Nanobody design against a HypC/HybG/HupF family chaperone

The target was a HypC/HybG/HupF family hydrogenase formation chaperone from the DPANN group.

Target sequence: MCFAIPGKVVEINNEDVTVDYQIEKRKVKNFLQLKIGDYVIVQGGFVIKKIPEKEALEALELITEN

Starting nanobody, numbered sequentially along the chain: QVQLQESGGGLVQAGGSLRVSCAASGRTSGIEITAWFRQAPGKEREFLAAMDSSGSTYYGDSVRGRFTISRDYAKNSVDLQLDGLRPEDTAVYYCAALVRLSPYPGGSSRSYWGQGTQVTVSS

Backbone model:
Amino acid sequence: MCFAIPGKVVEINNEDVTVDYQIEKRKVKNFLQLKIGDYVIVQGGFVIKKIPEKEALEALELITEN
Amino acid sequence: QVQLQESGGGLVQAGGSLRVSCAASGRTSGIEITAWFRQAPGKEREFLAAMDSSGSTYYGDSVRGRFTISRDYAKNSVDLQLDGLRPEDTAVYYCAALVRLSPYPGGSSRSYWGQGTQVTVSS
């Protein structure tokens, strides 16, 4: 099963959101109700879900420890 | 302006199949992504599948292998084939589209949602 990298929403302009992955930022499309600071999973150039901050930080710790 | 209309929902026994369709009308040439979601009572809206303008498909983990997204060019619709249905698949199924507002690359997009179609799976 592929491991999805969470990113943090840092800018919202209608359905265009900027997601921060620390080493880079990506502009992606969004169907969901988001706010600045939300953590999201992106696939195919769009947000597929919002995840709780605790879950996102745990996932990010696993990635950075490798 | 884009209007989306879902159809094909209904009552089906567990193990059965349904095909839900998302017909788009209006200024459909700007559609970048068409996606299917569902929402059961008391739960958040869940991503199921999407198809972009290049024909690439994307699936949520919970439905991978059971649901298939496809395009029907004759009906100008994006369909979701629901196989191996279970009672926990009972939900309102929603279609959504992201539509480019500008003909220029990098332009803004806007989301449009259908009203939903009920799928009920009995045991």

All structures were computed, and every binding outcome is a prediction drawn from a modelled interface, not a measurement.

Trial 1. With I33->L + L98->N, binding was expected to stay about level with the parent, the best design so far. In CDR1, leucine covered the target's F31 and F46 as isoleucine had. In CDR3, N98 still lay against target K29 and F31 but lost contact with E15, and the binder's S111 lost a hydrogen bond to E15. Position 98 seemed to tolerate a polar side chain. The parent was kept.

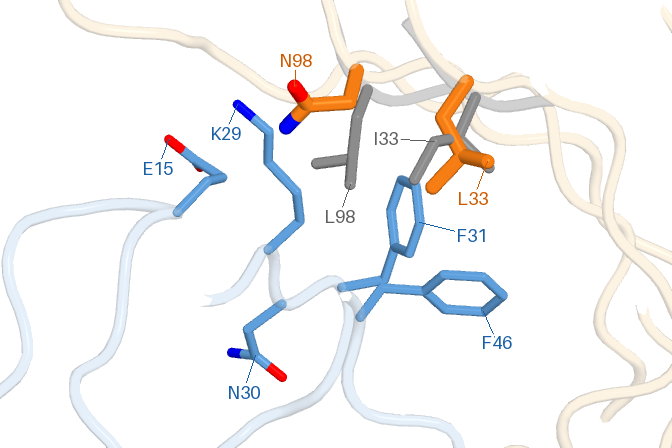
L98->N and I33->L near target E15, K29, F31 and F46, with old side chains gray, new ones orange and target residues blue. These views use one predicted model apiece and draw its polar contacts as dashes; the discussion ignores those that don't recur across predictions.

Trial 2. Introducing I33->L + S108->T left predicted affinity about the same. L33 again offered an equivalent hydrophobic surface to the target's two phenylalanines. CDR3 position 108 stayed peripheral, grazing target N14 instead of D16. Neither replacement was retained.

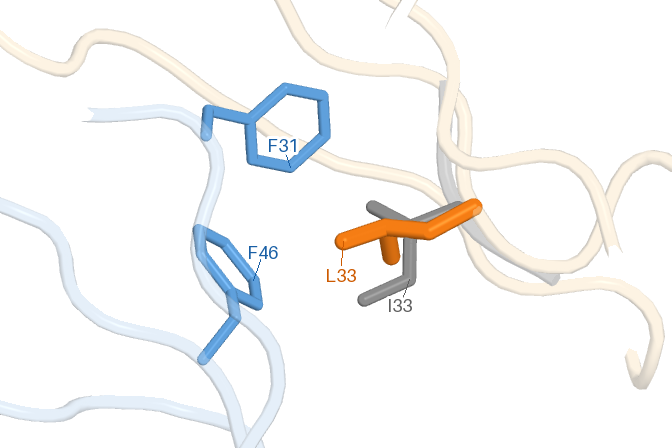
I33->L beside target F31 and F46.

Trial 3. For this binder, I33->L + D52->Y was predicted to help binding. In CDR2, D52 had made no lasting contact, whereas Y52 rested on target G44 and F46 and hydrogen-bonded to the G44 backbone. Glycine leaves its backbone accessible, and tyrosine offers both a flat ring and a hydroxyl. Since L33 kept the same contacts and had appeared in two neutral variants, tyrosine was the likelier cause. Both replacements were carried forward.

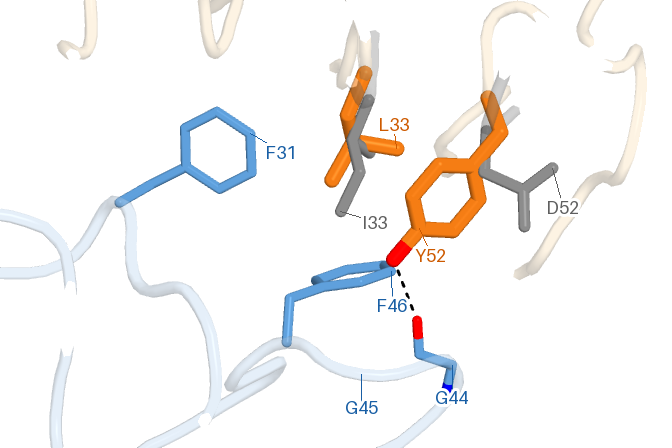
I33->L and D52->Y near target F31, G44 and F46.

Trial 4. Variant L98->H + Y104->S was predicted to enhance affinity. Histidine gave up leucine's contact with target E15 but kept K29 and F31, and its polar ring hydrogen-bonded to D16. The binder's E32 formed a salt bridge with K29, which L33 now also reached, while S109 lost its hydrogen bond to K29 and S111 its backbone bond to E15. CDR3 position 104 had no stable contact before or after, though an indirect contribution remained possible. This variant became the parent.

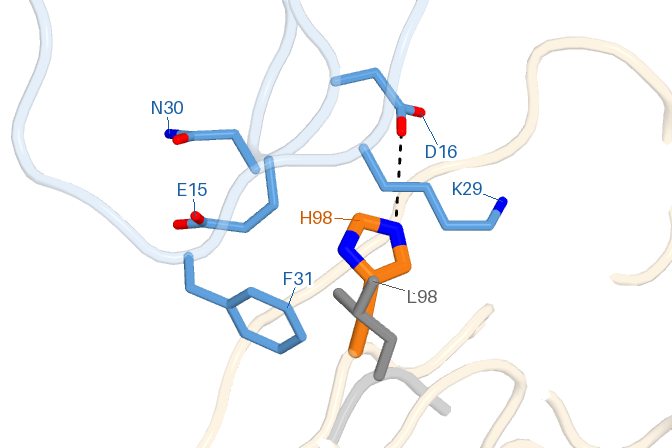
L98->H among target E15, D16, K29 and F31.

Trial 5. Given Y52->R + H98->Y, the variant was expected to fall far short of the parent, and no reliable bound structure emerged. Arginine removed the ring lying on target K29, G44 and F46 and may have been repelled by that lysine. Tyrosine may also have been too long for the site where H98 bonded to target D16. The parent stood.

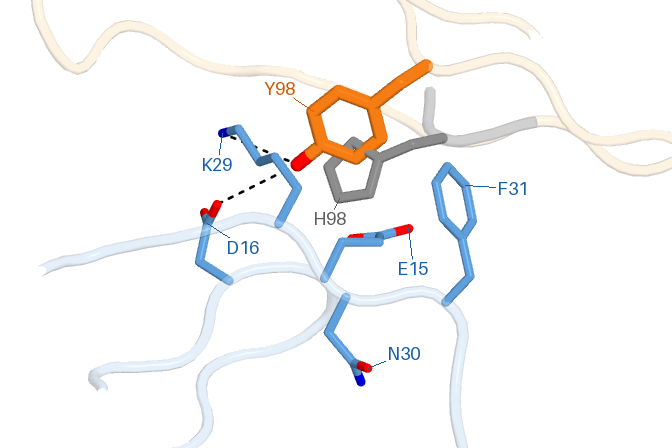
H98->Y near target D16, K29 and F31.

Trial 6. When A50->K + G106->T was introduced, the predicted verdict was severe impairment, with no dependable placement on the target. The small A50 of CDR2 had sat against target F46, where a long, charged lysine probably fitted poorly. G106 had only brushed target K27, but threonine could have restricted the CDR3 backbone. Both were discarded.

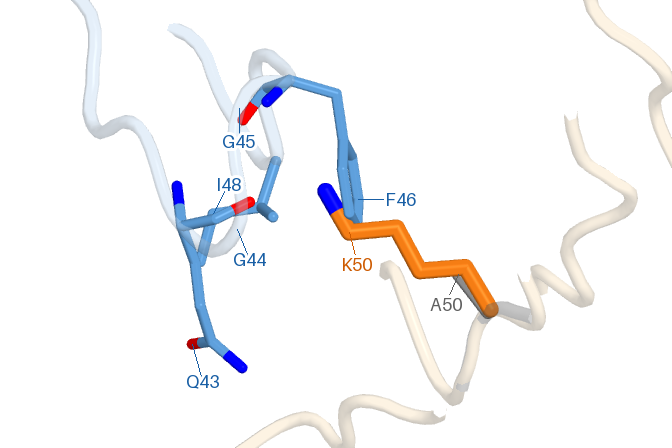
A50->K near target G44, F46 and I48, with the variant laid onto the parent's pose.

Trial 7. With G107->P + S109->D, binding was expected to drop far below the parent's, and the complex could not be modelled with confidence. In the parent, CDR3 residue S109 hydrogen-bonded to target D16, so aspartate plausibly set like charges side by side. G107 had hardly met D16, but proline may have distorted the loop. The parent was unchanged.

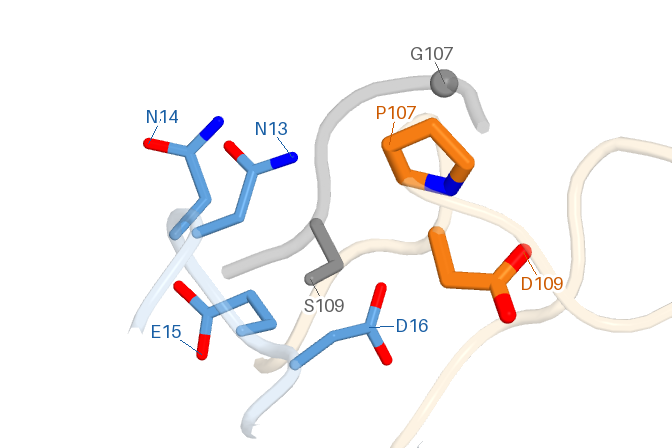
S109->D and G107->P near target N14, E15 and D16.

Trial 8. Introducing E32->W + A97->W sharply lowered predicted affinity and left the binding mode uncertain. Tryptophan at CDR1 position 32 could not preserve the salt bridge to target K29. At CDR3 position 97, where alanine had only skimmed target F31, there may have been no room for a large ring. Neither was kept.

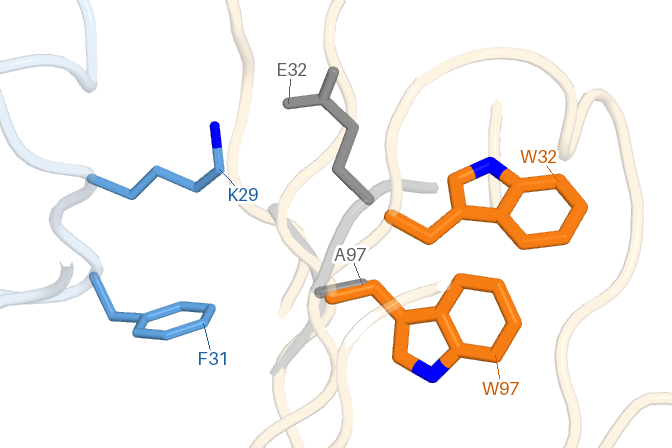
E32->W and A97->W near target K29 and F31, with the variant laid onto the parent's pose.

Trial 9. For this binder, L33->N + S109->I was predicted to hinder binding greatly, and no convincing complex was obtained. L33 had bridged target K29, F31 and F46, a largely nonpolar surface ill suited to an amide. Isoleucine, conversely, lacked the hydroxyl that S109 offered to target D16. Either mismatch could have been responsible, and the parent remained.

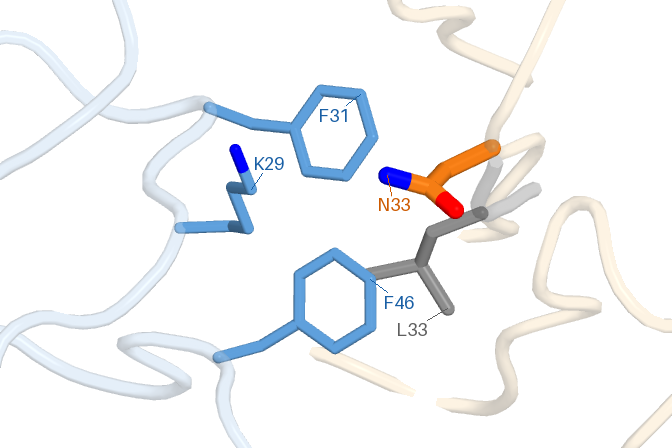
L33->N near target K29, F31 and F46.

Trial 10. Variant A97->R + S111->R was predicted to lower affinity greatly. R97, like alanine, made only glancing contact with target F31. In CDR3, R111 kept serine's packing on target E15 and F31 and its bond to the N30 backbone, but lost the hydrogen bond to E15 despite its complementary charge. The binder's Y52 also lost target K29, and hydrogen bonds from Y59 to target Q43 and from H98 to target D16 disappeared. The added bulk may have shifted the binder, and the pair was dropped.

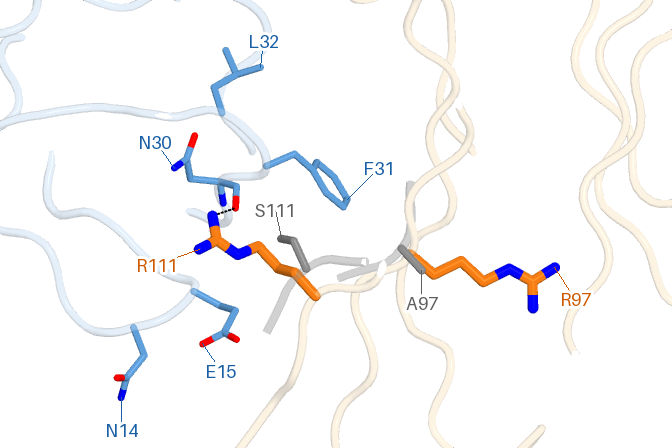
S111->R and A97->R near target E15, N30 and F31.

Trial 11. Given Y52->I + A96->F, the variant was expected to bind far more weakly than the parent, and its position on the target was unresolved. Isoleucine could not reproduce tyrosine's hydrogen bond to target G44. A96, at the base of CDR3, already touched target F31, so phenylalanine may have crowded that ring. The parent was retained.

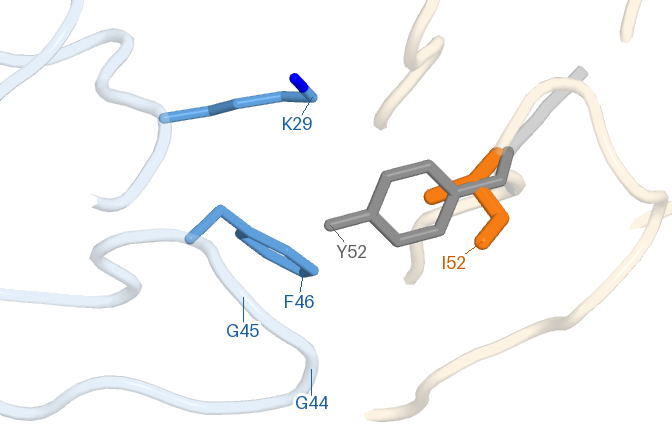
Y52->I near target K29, G44 and F46, with the variant laid onto the parent's pose.

Trial 12. When H98->I + S102->D was introduced, the predicted verdict was little change. I98 kept target K29 and F31 but lost the bond to D16, and CDR3 position 102 stayed clear of the interface. The binder's E32 and L33 lost K29, salt bridge included, while S111 regained its backbone bond to target E15. These polar contacts appeared exchangeable, so packing may have mattered more at position 98. The parent stayed.

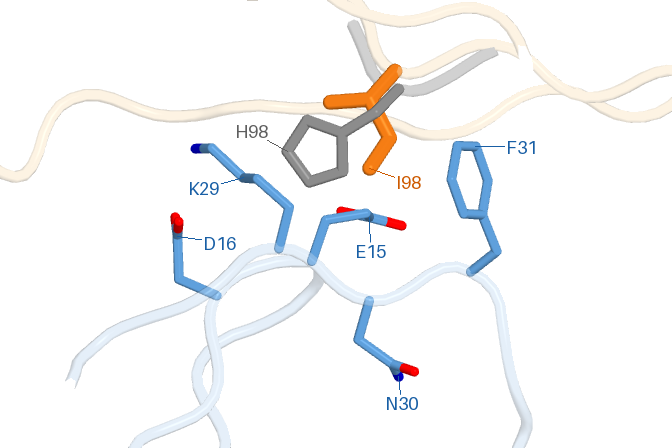
H98->I near target D16, K29 and F31.

Trial 13. With Y52->I + G106->N, binding was expected to decrease steeply, and no trustworthy complex resulted. Asparagine replaced a flexible glycine at the rim, near target K27. A second poor result with I52, now with a different partner, suggested that losing the ring and hydroxyl at target G44 and F46 was costly. Neither replacement was adopted.

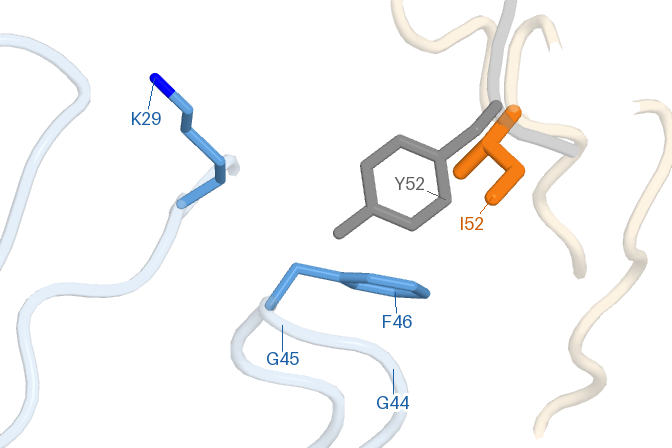
Y52->I beside target K29, G44 and F46.

Trial 14. Introducing Y52->L + S104->Y greatly reduced predicted affinity and gave no credible binding mode. Tyrosine at 104 had been tolerated in earlier parents, so suspicion fell mainly on L52, which was hydrophobic but could not hydrogen-bond to target G44 through its side chain. Lost contacts were an incomplete explanation, since the starting design had docked without any at position 52. The parent was kept.

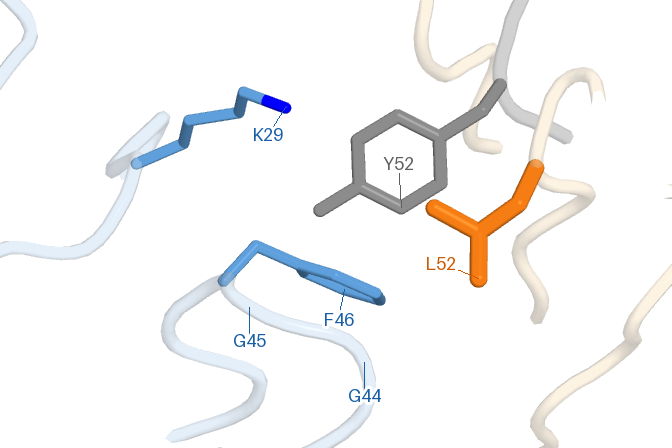
Y52->L near target K29, G44 and F46.

Trial 15. For this binder, L33->V + H98->L was predicted to hinder binding severely, with no well-defined complex. L98 gave up the bond to target D16, but so had the tolerated I98, and leucine had occupied this position in earlier parents. The likelier problem was valine, perhaps too short to span target F31 and F46 as leucine and isoleucine had. Both were set aside.

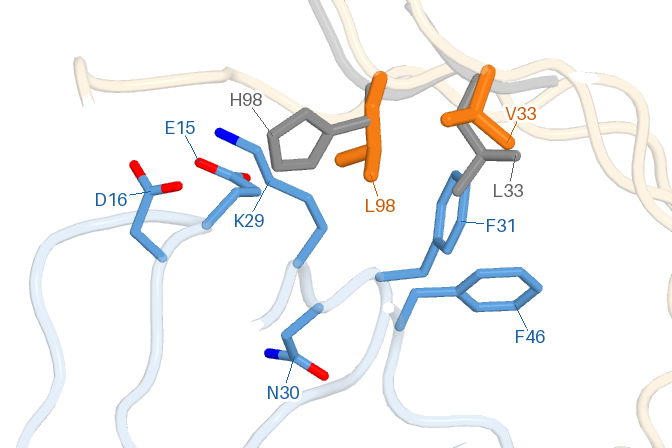
H98->L and L33->V near target D16, K29, F31 and F46.

Trial 16. Variant Y58->L + S109->Y was predicted to be strongly affinity-lowering and could not be placed reliably. The CDR2 ring of Y58 had covered target G44 and F46, a surface leucine might fill less well. Tyrosine at 109 kept a hydroxyl but probably held it too far out to bond with target D16. The parent stood.

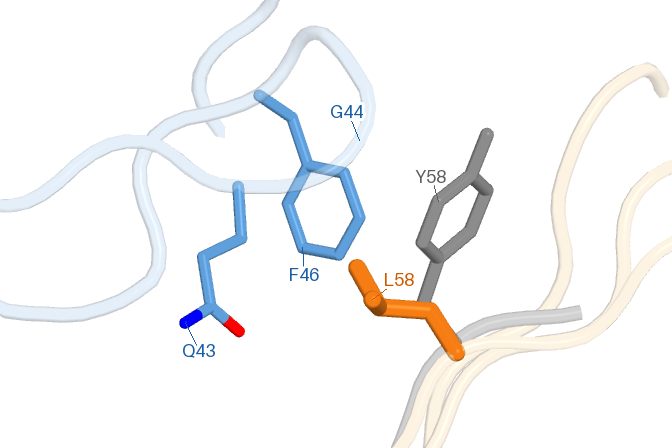
Y58->L near target Q43, G44 and F46.

Trial 17. Given H98->W + S111->R, the variant was expected to trail the parent by a wide margin, and the modelled complex was unreliable. Both replacements enlarged residues that lay against target F31 and bonded to its acidic neighbours, H98 to D16 and S111 to E15. Crowding was plausible, consistent with the earlier variants carrying Y98 or R111. Neither was carried forward.

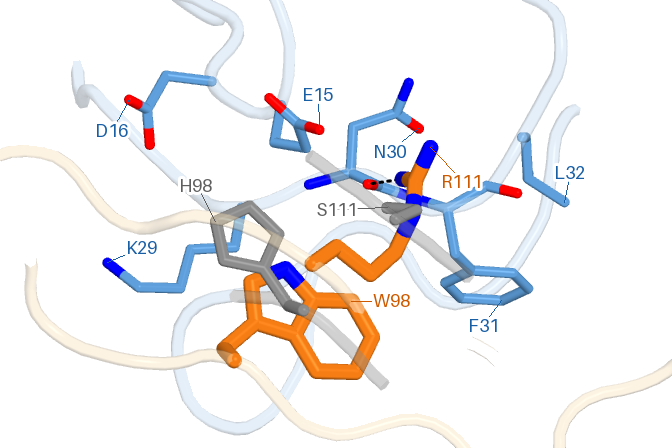
H98->W and S111->R near target E15, D16, K29 and F31.

Trial 18. When A96->I + S109->N was introduced, the predicted verdict was major impairment. I96 still met target F31, but N109 lost the bond to target D16 and merely grazed K29. The binder's E32 and L33 lost packing on K29, and its A35 lost F31. Framework E44 gained a salt bridge to target K50, and framework R45 gained hydrogen bonds to target F31 and Q33. The binder seemed to have shifted, with new polar contacts failing to offset lost packing. The parent remained.

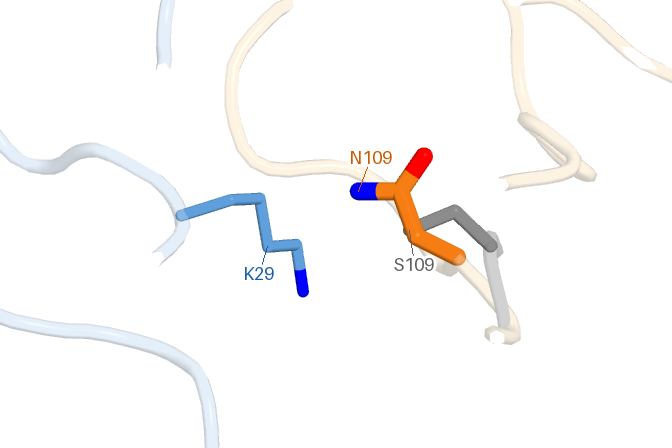
S109->N near target K29, with the parent laid onto the variant's pose.

Trial 19. With S56->T + S108->T, binding was expected to increase relative to the parent. CDR2 position 56 made no persistent contact as either residue, and position 108 still only brushed target N14. The binder's S109 gained a hydrogen bond to the backbone of target E15, while H98 lost its bond to target D16. Threonine's branching may have steadied the loops, but direct contacts did not explain the gain. Both replacements were kept.

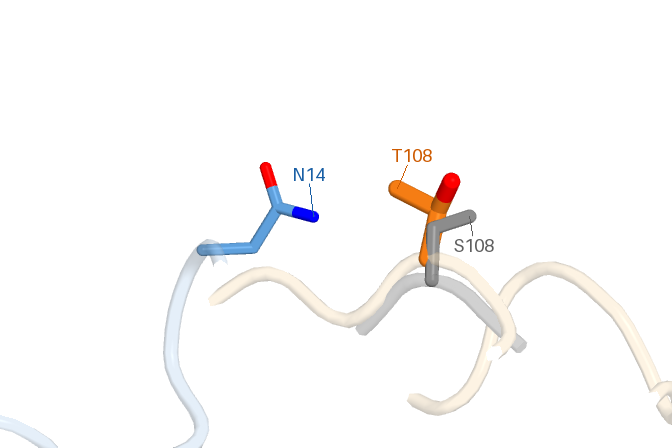
S108->T beside target N14.

The best design overall came from trial 19 and carried I33->L + D52->Y + S56->T + L98->H + Y104->S + S108->T. It was predicted to bind far better than the starting nanobody, with a confidently modelled interface.

Final sequence: QVQLQESGGGLVQAGGSLRVSCAASGRTSGIELTAWFRQAPGKEREFLAAMYSSGTTYYGDSVRGRFTISRDYAKNSVDLQLDGLRPEDTAVYYCAAHVRLSPSPGGTSRSYWGQGTQVTVSS

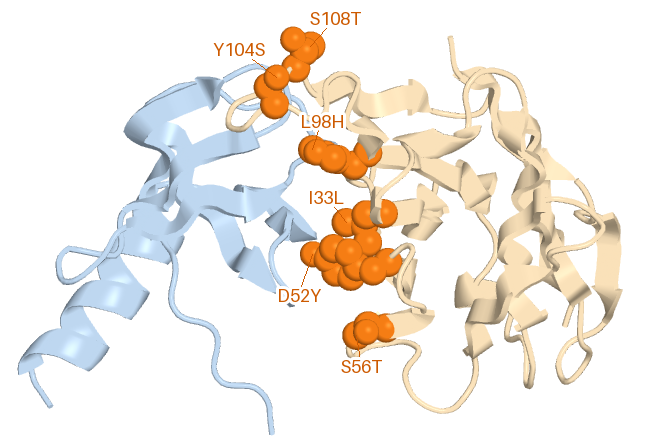
The whole final complex, with the target pale blue, the binder pale orange and side chains that differ from the start as orange spheres.

The predictions favored close nonpolar packing around the target's F31 and F46. On the binder, that meant leucine or isoleucine at 33, small alanines at 35, 50 and 96, and aromatic support from F37, F47 and W113. Tyrosines at 52 and 58 suited the target's G44 and F46, with Y52 also bonding to the G44 backbone.

At the polar edge, the predictions favored small serines at binder positions 109 and 111, facing target E15 and D16. In the final model, the binder's E32 paired with target K29, and its R100 with target D16, although R100 also lay near the like charge of K29. Position 98 accepted medium-sized residues, polar or not, that packed on target K29 and F31.

The predictions disfavored variants that enlarged binder positions 50, 96, 97, 109 or 111, put tyrosine or tryptophan at 98, shortened or polarized 33, or replaced Y52, Y58 or the CDR3 glycines at 106 and 107. Because replacements always came in pairs, these preferences for individual positions remained inferences.